The target was the sulfurtransferase complex subunit TusB from an unclassified Oleiphilus.

Target sequence: MSTLHSINLPPSSKSDWETLINGLNDTDDVILIEDACYATTDLSLVNRILERIPHIYTLESDTLSRGLEPPLNKQVILCNYEMFVQLSCEHTKVISWTR

Starting nanobody, numbered sequentially along the chain: QVQLQESGGGLVQAGGSLRLSCAASGTISSIKSMGWYRQAPGKQREWVAGIFRFGQTDYADFVKGRFTISRDNAKNTVFLQMNSLKPEDTAVYYCNRDWTANGKPPGPWGKGTQVTVSS

Computed backbone of the complex, before any changes:
């Protein structure tokens, strides 16, 4: 069993991010959408996630529309909508972290 | 649950080429990425290259431009094409799954495949 975690909350939503990170299994994936894409500039937060799973996905359209540069860390992967759909299909469930 | 077997090593002259293979078996659907590492005598194991399931690749600076990582999904095999080999590339080469650029893969290590580059 594996979970895709979709999060649209900004890094300032610290308790939600803590709950997400502490609940990650090594079979899970994380995709950042909307304001969660700002997390790609928070090296400490990125590193905490990468200690649990090998890579993080960030939705390309949301990342670029916010003026964020493509991530320098190769473990943070720009993800188009087709890849997002593929990720959703590969997991047994999807959890949305939203307010 | 996943077994990885390295092959394709050998003795080659400086400037030559080798192609390493990493065959995966077992619970292959759980593999998100594959990486190559190497360990020279008296040195720590170091990351060489990695490939993700969507085809993204990354390389250590010391091999960039000379090595190419690729995957044959039909055969569950990852390759490392090594060109322009130098004596300093002499090492035992290992593959492992779910690599990080920090060199902390999850698994136990296999036996590896010896690459020896003569001057």
């Amino acid at each position: 069993m594996s979970t895709l975690h979709s999060i649209n909350l900004p890094p300032s939503s610290k308790s939600d991010w803590e709950t997400l990170i502490n609940g990650l299994n090594d079979t899970d994936d994380v995709i950042l959408i909307e304001d969660a894409c700002y997390a790609t500039t928070d090296l400490s937060l990125v590193n905490r996630i990468l200690e649990r799973i090998p890579h993080i996905y960030t939705l390309e359209s949301d990342t670029l529309s916010r003026g964020l540069e493509p991530p320098l860390n190769k473990q943070v992967i720009l993800c188009n909508y087709e890849m997002f759909v593929q990720l959703s299909c590969e997991h047994t469930k999807v959890i949305s972290w939203t307010r | 649950q996943v077994q990885l077997q390295e092959s394709g090593g050998g003795l080659v002259q400086a400037g030559g080429s080798l192609r390493l293979s990493c065959a995966a078996s077992g619970t292959i659907s759980s593999i998100k990425s594959m990486g190559w590492y190497r360990q020279a005598p008296g040195k720590q194991r170091e990351w060489v290259a990695g490939i993700f399931r969507f085809g993204q690749t990354d390389y250590a600076d010391f091999v960039k431009g000379r090595f190419t990582i690729s995957r044959d999904n039909a055969k569950n095999t990852v390759f490392l094409q090594m060109n322009s080999l130098k004596p300093e590339d002499t090492a035992v080469y290992y593959c492992n799954r779910d690599w990080t650029a920090n060199g902390k893969p999850p698994g136990p290590w296999g036996k590896g495949t010896q690459v020896t580059v003569s001057s």

Nothing was measured in a lab: the structures were predicted, and each effect was judged from those computed models.

The first candidate combined two edits in the binder's CDR2, phenylalanine 52 to isoleucine and aspartate 58 to serine. Predicted binding was much stronger, and this became the working design. Ile52 kept contact with the target's His55 but left Gln75 and Ile77, while Ser58 gave up a salt bridge to the target's Lys74. The binder's Ser33 gained packing and a hydrogen bond with His55. The loops may have settled more comfortably, but neither edit could be credited alone.

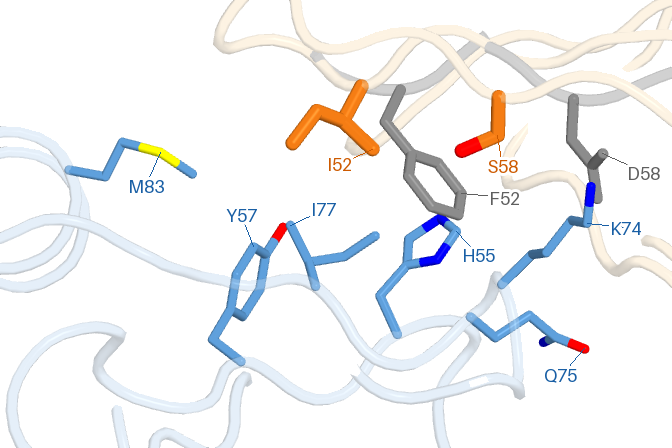
Phenylalanine 52 to isoleucine and aspartate 58 to serine near His55, Lys74, Gln75 and Ile77, with old side chains gray, new ones orange and target residues blue. Each close-up shows one of several predicted models, with close polar atoms joined by dashes; the text counts only contacts that most of the models share.

Changing threonine 100 to leucine in CDR3 was predicted to be deleterious. Threonine had rested against the target's Gln75, whereas leucine found no stable partner, and the binder's Trp99 also lost Gln75. A purely hydrophobic side chain apparently suited this polar spot poorly.

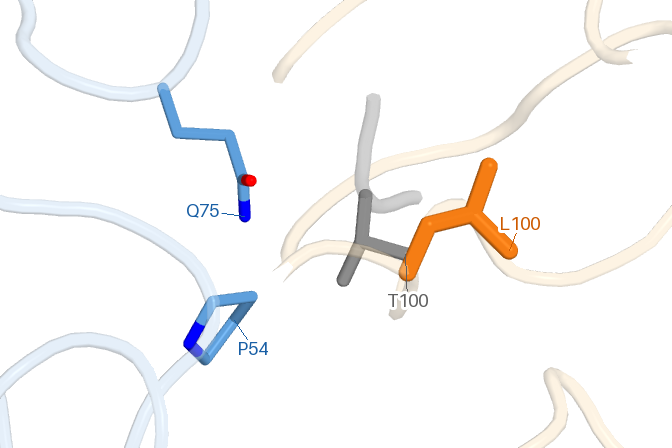
Threonine 100 to leucine, with target Pro54 and Gln75.

In CDR1, serine 33 to alanine was expected to reduce affinity sharply. Removing the hydroxyl ended the hydrogen bond to the target's His55 and most of the packing there. The binder's Lys32 and Trp99 also lost contacts, suggesting that this small polar anchor steadied its surroundings.

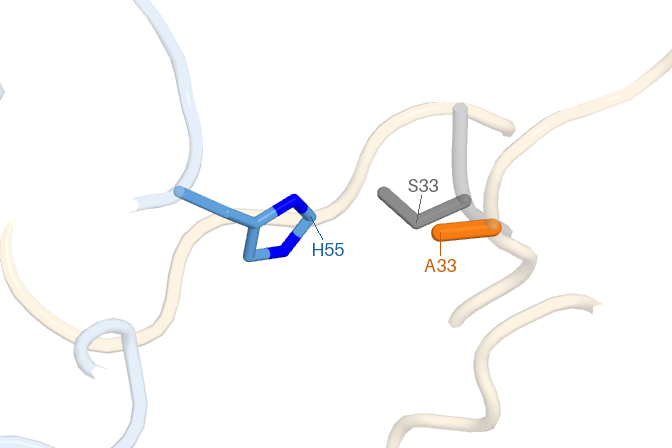
Serine 33 to alanine, with target His55.

Serine 58 to glutamate was computed to be highly unfavorable. Serine had only grazed the target's Lys74, and although an acid might have paired with that lysine, the candidate yielded no reliable binding arrangement from which to read a cause.

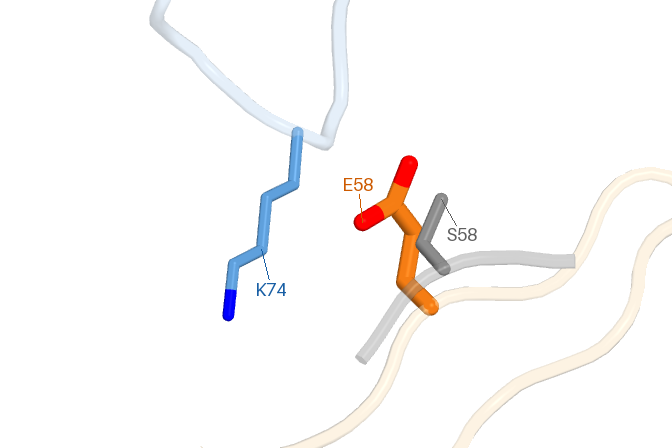
Serine 58 to glutamate, with target Lys74.

With serine 33 to histidine, predicted binding was weaker. The ring still lay against the target's His55 but hydrogen-bonded to Tyr57 instead. The binder's Trp99 gained a backbone hydrogen bond to His55, while Lys32 lost its hold on the target's Asp26, Asp28 and Pro54. The extra bulk probably displaced this neighbor.

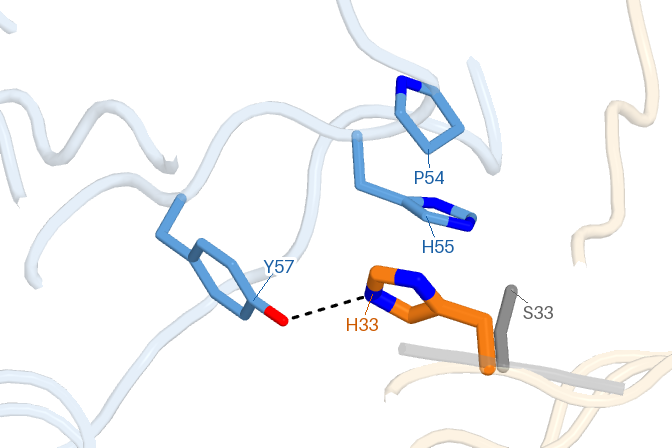
Serine 33 to histidine, with target Pro54, His55 and Tyr57.

Alanine 101 to valine, in CDR3, was predicted to be beneficial and joined the working design. The backbone hydrogen bond to the target's Gln75 survived, and the branched side chain added packing against the same residue, a plausible source of the gain.

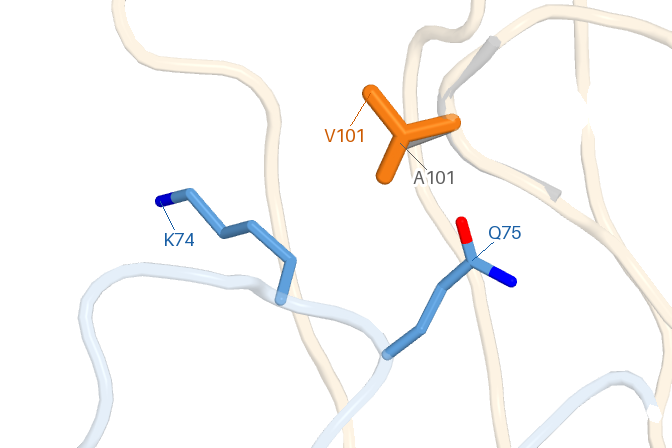
Alanine 101 to valine, with target Lys74 and Gln75.

The edit of threonine 100 to glutamate was predicted to diminish binding greatly. Packing on the target's Gln75 gave way to glancing contact with Leu50, Pro54 and Gln75. A negative charge may have been unwelcome in a region that included the target's Glu51.

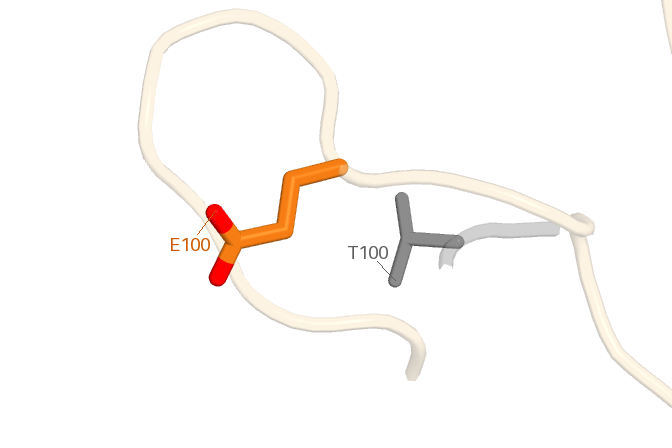
Threonine 100 to glutamate, with the old binder overlaid on the new pose and no target residue near enough to draw.

In CDR2, glutamine 56 to leucine was computed to be unfavorable. Leucine lay against the target's Ile77 and Met83 but could not reproduce glutamine's hydrogen bond to the Leu78 backbone. The binder's Arg53 also lost its salt bridge to the target's Asp29. Hydrophobic contact seemingly did not repay these polar losses.

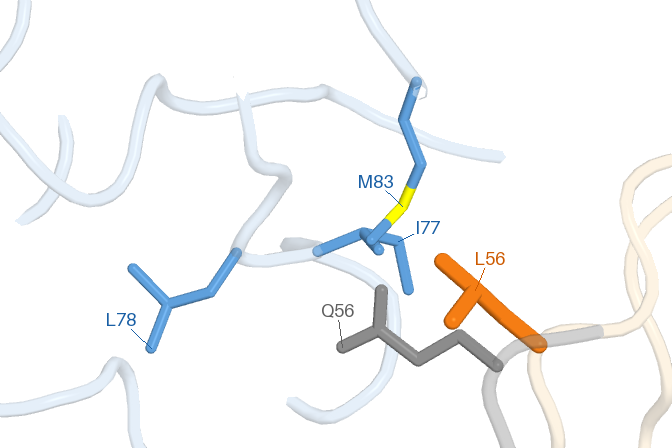
Glutamine 56 to leucine, with target Ile77, Leu78 and Met83.

Lysine 32 to histidine, in CDR1, was expected to reduce affinity severely, and no trustworthy complex emerged. Lysine had formed a salt bridge with the target's Asp29, hydrogen-bonded to the backbones of Asp26 and Asp28, and leaned on Thr27 and Pro54. Shorter and mostly uncharged, histidine probably could not serve this acidic loop.

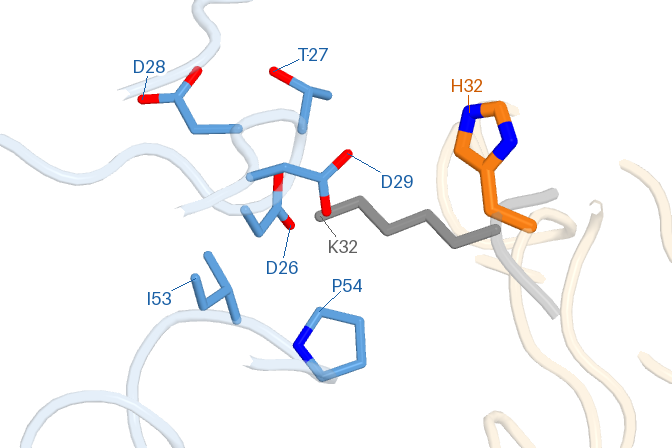
Lysine 32 to histidine, with target Asp26, Thr27, Asp28, Asp29 and Pro54.

Predicted binding was far weaker after phenylalanine 54 to threonine in CDR2. The ring had covered the target's Tyr57, Met83, Gln86, Leu87 and Glu90, of which threonine reached only Gln86. The binder's Arg53 and Asp98 lost packing too. This partly hydrophobic patch appeared to need a broad side chain.

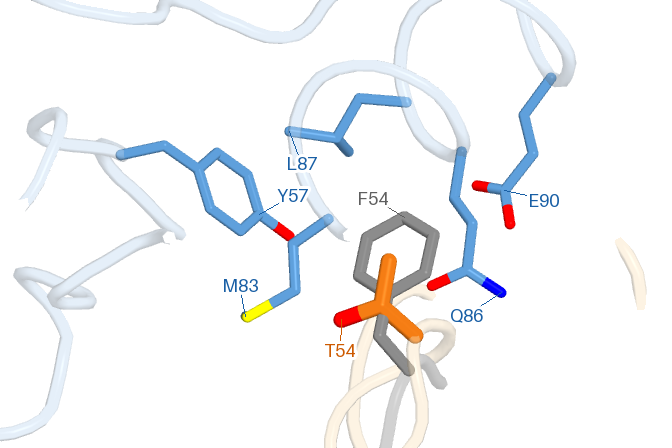
Phenylalanine 54 to threonine, with target Tyr57, Met83, Gln86, Leu87 and Glu90.

In CDR3, aspartate 98 to glycine was predicted to be strongly deleterious. Contact with the target's Pro54 disappeared, as did contact between the binder's Ile52 and the target's Ile77. Glycine may also have loosened the loop.

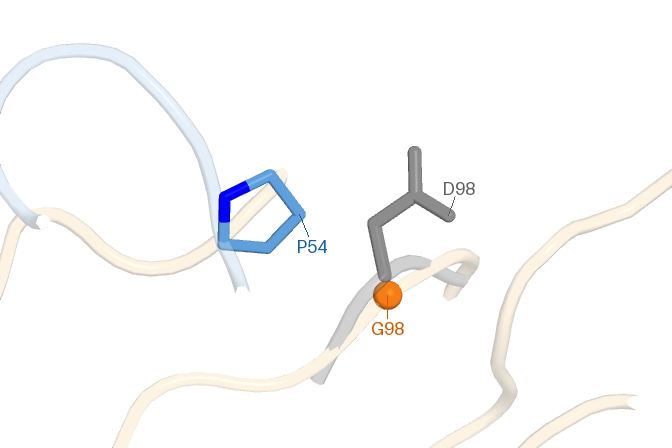
Aspartate 98 to glycine, with target Pro54.

Arginine 53 to glutamine, in CDR2, was computed to be very unfavorable. Arginine had formed salt bridges with the target's Asp29 and Glu90, whereas neutral glutamine scarcely reached Glu90. The hydrogen bond from the binder's Ser33 to His55 vanished as well. Both length and positive charge likely mattered between these acids.

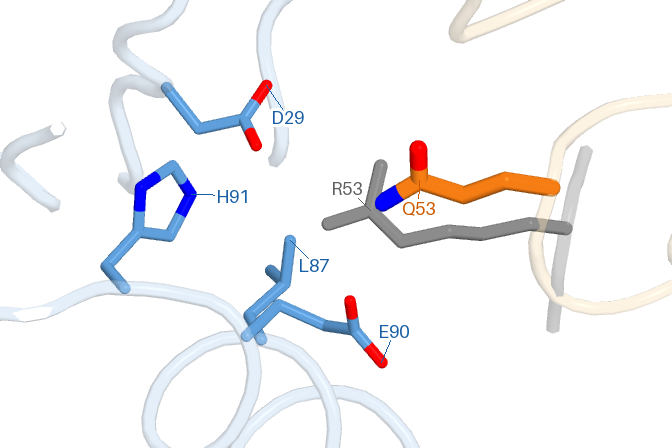
Arginine 53 to glutamine, with target Asp29 and Glu90.

The candidate carrying aspartate 98 to tyrosine was expected to have much lower affinity. Tyrosine still touched the target's Pro54, and the binder's Trp99 gained a backbone hydrogen bond to Gln75 while Gln56 lost its bond to Leu78. That exchange did not explain so large a decline.

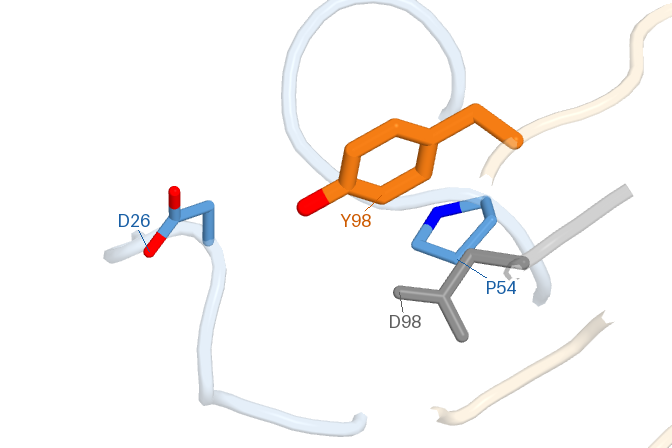
Aspartate 98 to tyrosine, with target Asp26 and Pro54.

Threonine 100 to lysine was predicted to boost binding and was carried into the working design. Lysine kept the packing on the target's Gln75, while the binder's Arg53 stopped packing against Glu90 and Gln56 lost its hydrogen bond to Leu78. These contacts did not account for the gain. Given the leucine and glutamate results, a positive charge may have suited this acidic target.

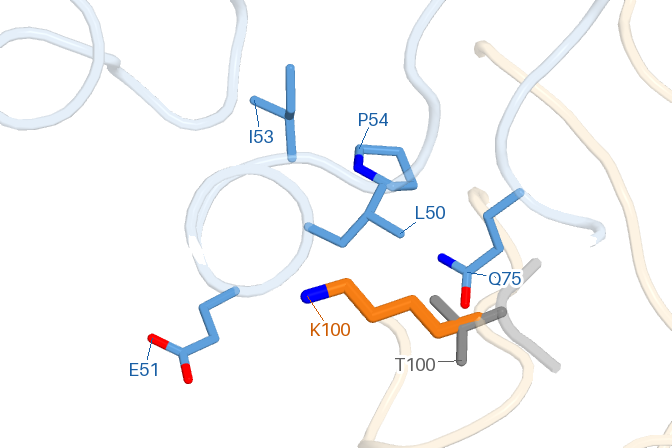
Threonine 100 to lysine, with target Leu50, Glu51, Pro54 and Gln75.

Aspartate 98 to leucine was predicted to diminish binding substantially. Leucine made no lasting target contact, the binder's Trp99 took up packing on Pro54, and Lys32 shifted its backbone hydrogen bond from the target's Asp26 to Thr27. Since small, aromatic and aliphatic replacements all fared poorly, aspartate's polar group may have helped organize the binder's loops.

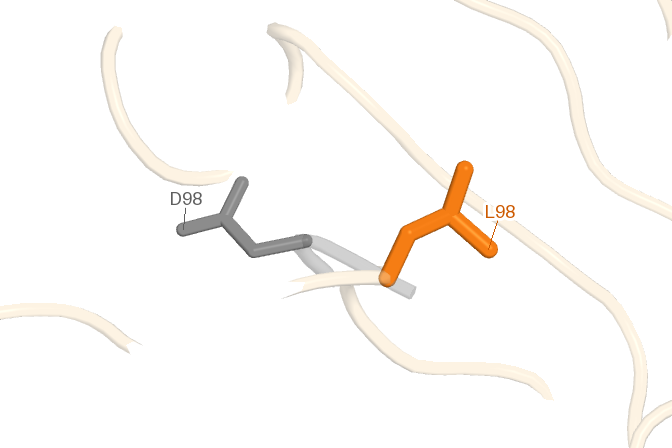
Aspartate 98 to leucine, with the old binder overlaid on the new pose and no target residue within drawing range.

Pairing lysine 32 to histidine with phenylalanine 54 to tyrosine made predicted binding much weaker. His32 kept none of lysine's contacts with the target's acidic loop. Tyr54 left the target's Tyr57 but retained Met83, Gln86 and Leu87, and added packing and a hydrogen bond with Glu90. The earlier result for histidine alone pointed to position 32 as the likely cause.

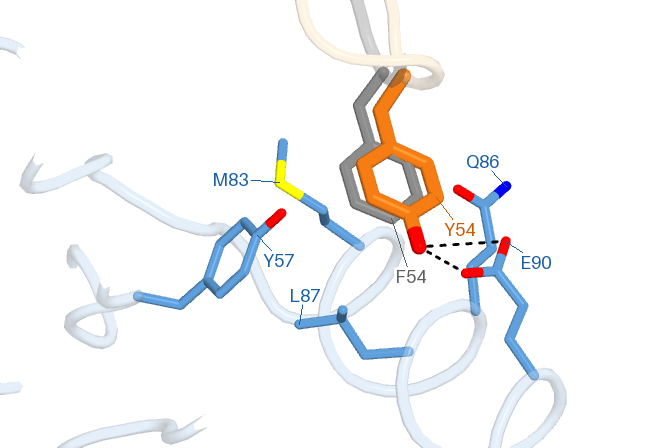
Phenylalanine 54 to tyrosine, with target Tyr57, Met83, Gln86, Leu87 and Glu90.

Together, lysine 100 to arginine and valine 101 to alanine were predicted to be neutral, so the working design stayed unchanged. Arginine kept the target's Gln75, reached Pro54 and hydrogen-bonded to the Leu50 backbone. Alanine preserved the backbone bond to Gln75 and touched both it and Lys74, while the binder's Asn102 gained a backbone bond to Gln75. Arginine may have offset the loss of valine, but their effects were not separated.

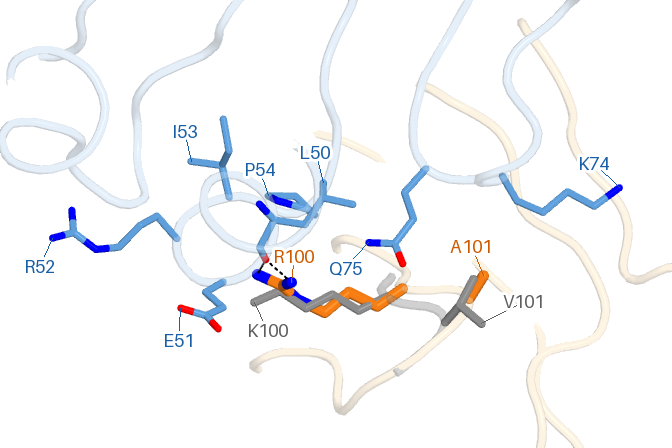
Lysine 100 to arginine and valine 101 to alanine, with target Leu50, Pro54, Lys74 and Gln75.

On its own, phenylalanine 54 to tyrosine left predicted binding essentially unchanged and was not adopted. The ring again traded the target's Tyr57 for packing and a hydrogen bond with Glu90, apparently an even exchange. This supported attributing the earlier paired decline to His32.

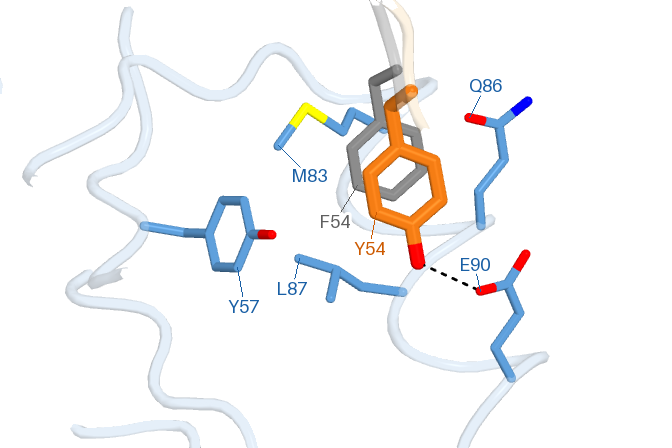
Phenylalanine 54 to tyrosine, with target Tyr57, Met83, Gln86, Leu87 and Glu90.

The best design overall carried Ile52, Ser58, Lys100 and Val101. Its interface was modelled with confidence, and its predicted binding was far stronger than that of the starting nanobody.

Final sequence: QVQLQESGGGLVQAGGSLRLSCAASGTISSIKSMGWYRQAPGKQREWVAGIIRFGQTSYADFVKGRFTISRDNAKNTVFLQMNSLKPEDTAVYYCNRDWKVNGKPPGPWGKGTQVTVSS

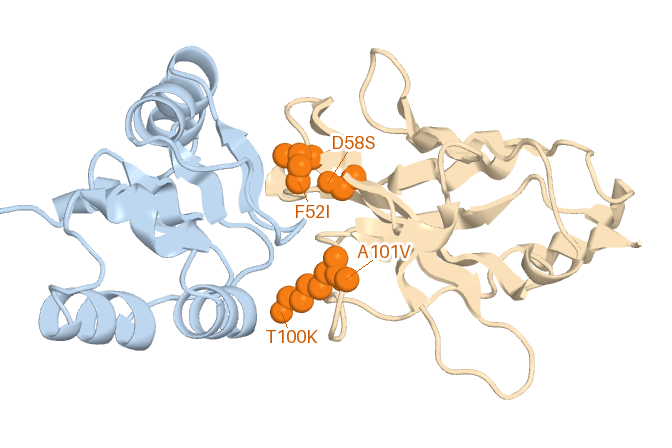
The final complex, with the target pale blue, the binder pale orange and side chains that differ from the start as orange spheres.

For this target, the predictions favored long, positively charged binder side chains facing its acids: Lys32 at the loop from Asp26 to Asp29, and Arg53 at Glu90. They also favored a small hydrogen-bonding serine at binder position 33 against the target's His55, and an aromatic ring at 54, either phenylalanine or tyrosine, over the target's Met83, Gln86 and Leu87.

Around this core, the preferred binder had Ile52 and Ser58 as a pair, glutamine at 56, and aspartate at 98 beside the target's Pro54. Near the target's Gln75, Lys100 with Val101 did about as well as Arg100 with Ala101. The predictions argued against neutralizing 32 or 53, shrinking 54, replacing Ser33 or Asp98, placing glutamate at 58 or 100, and putting leucine at 56 or 100.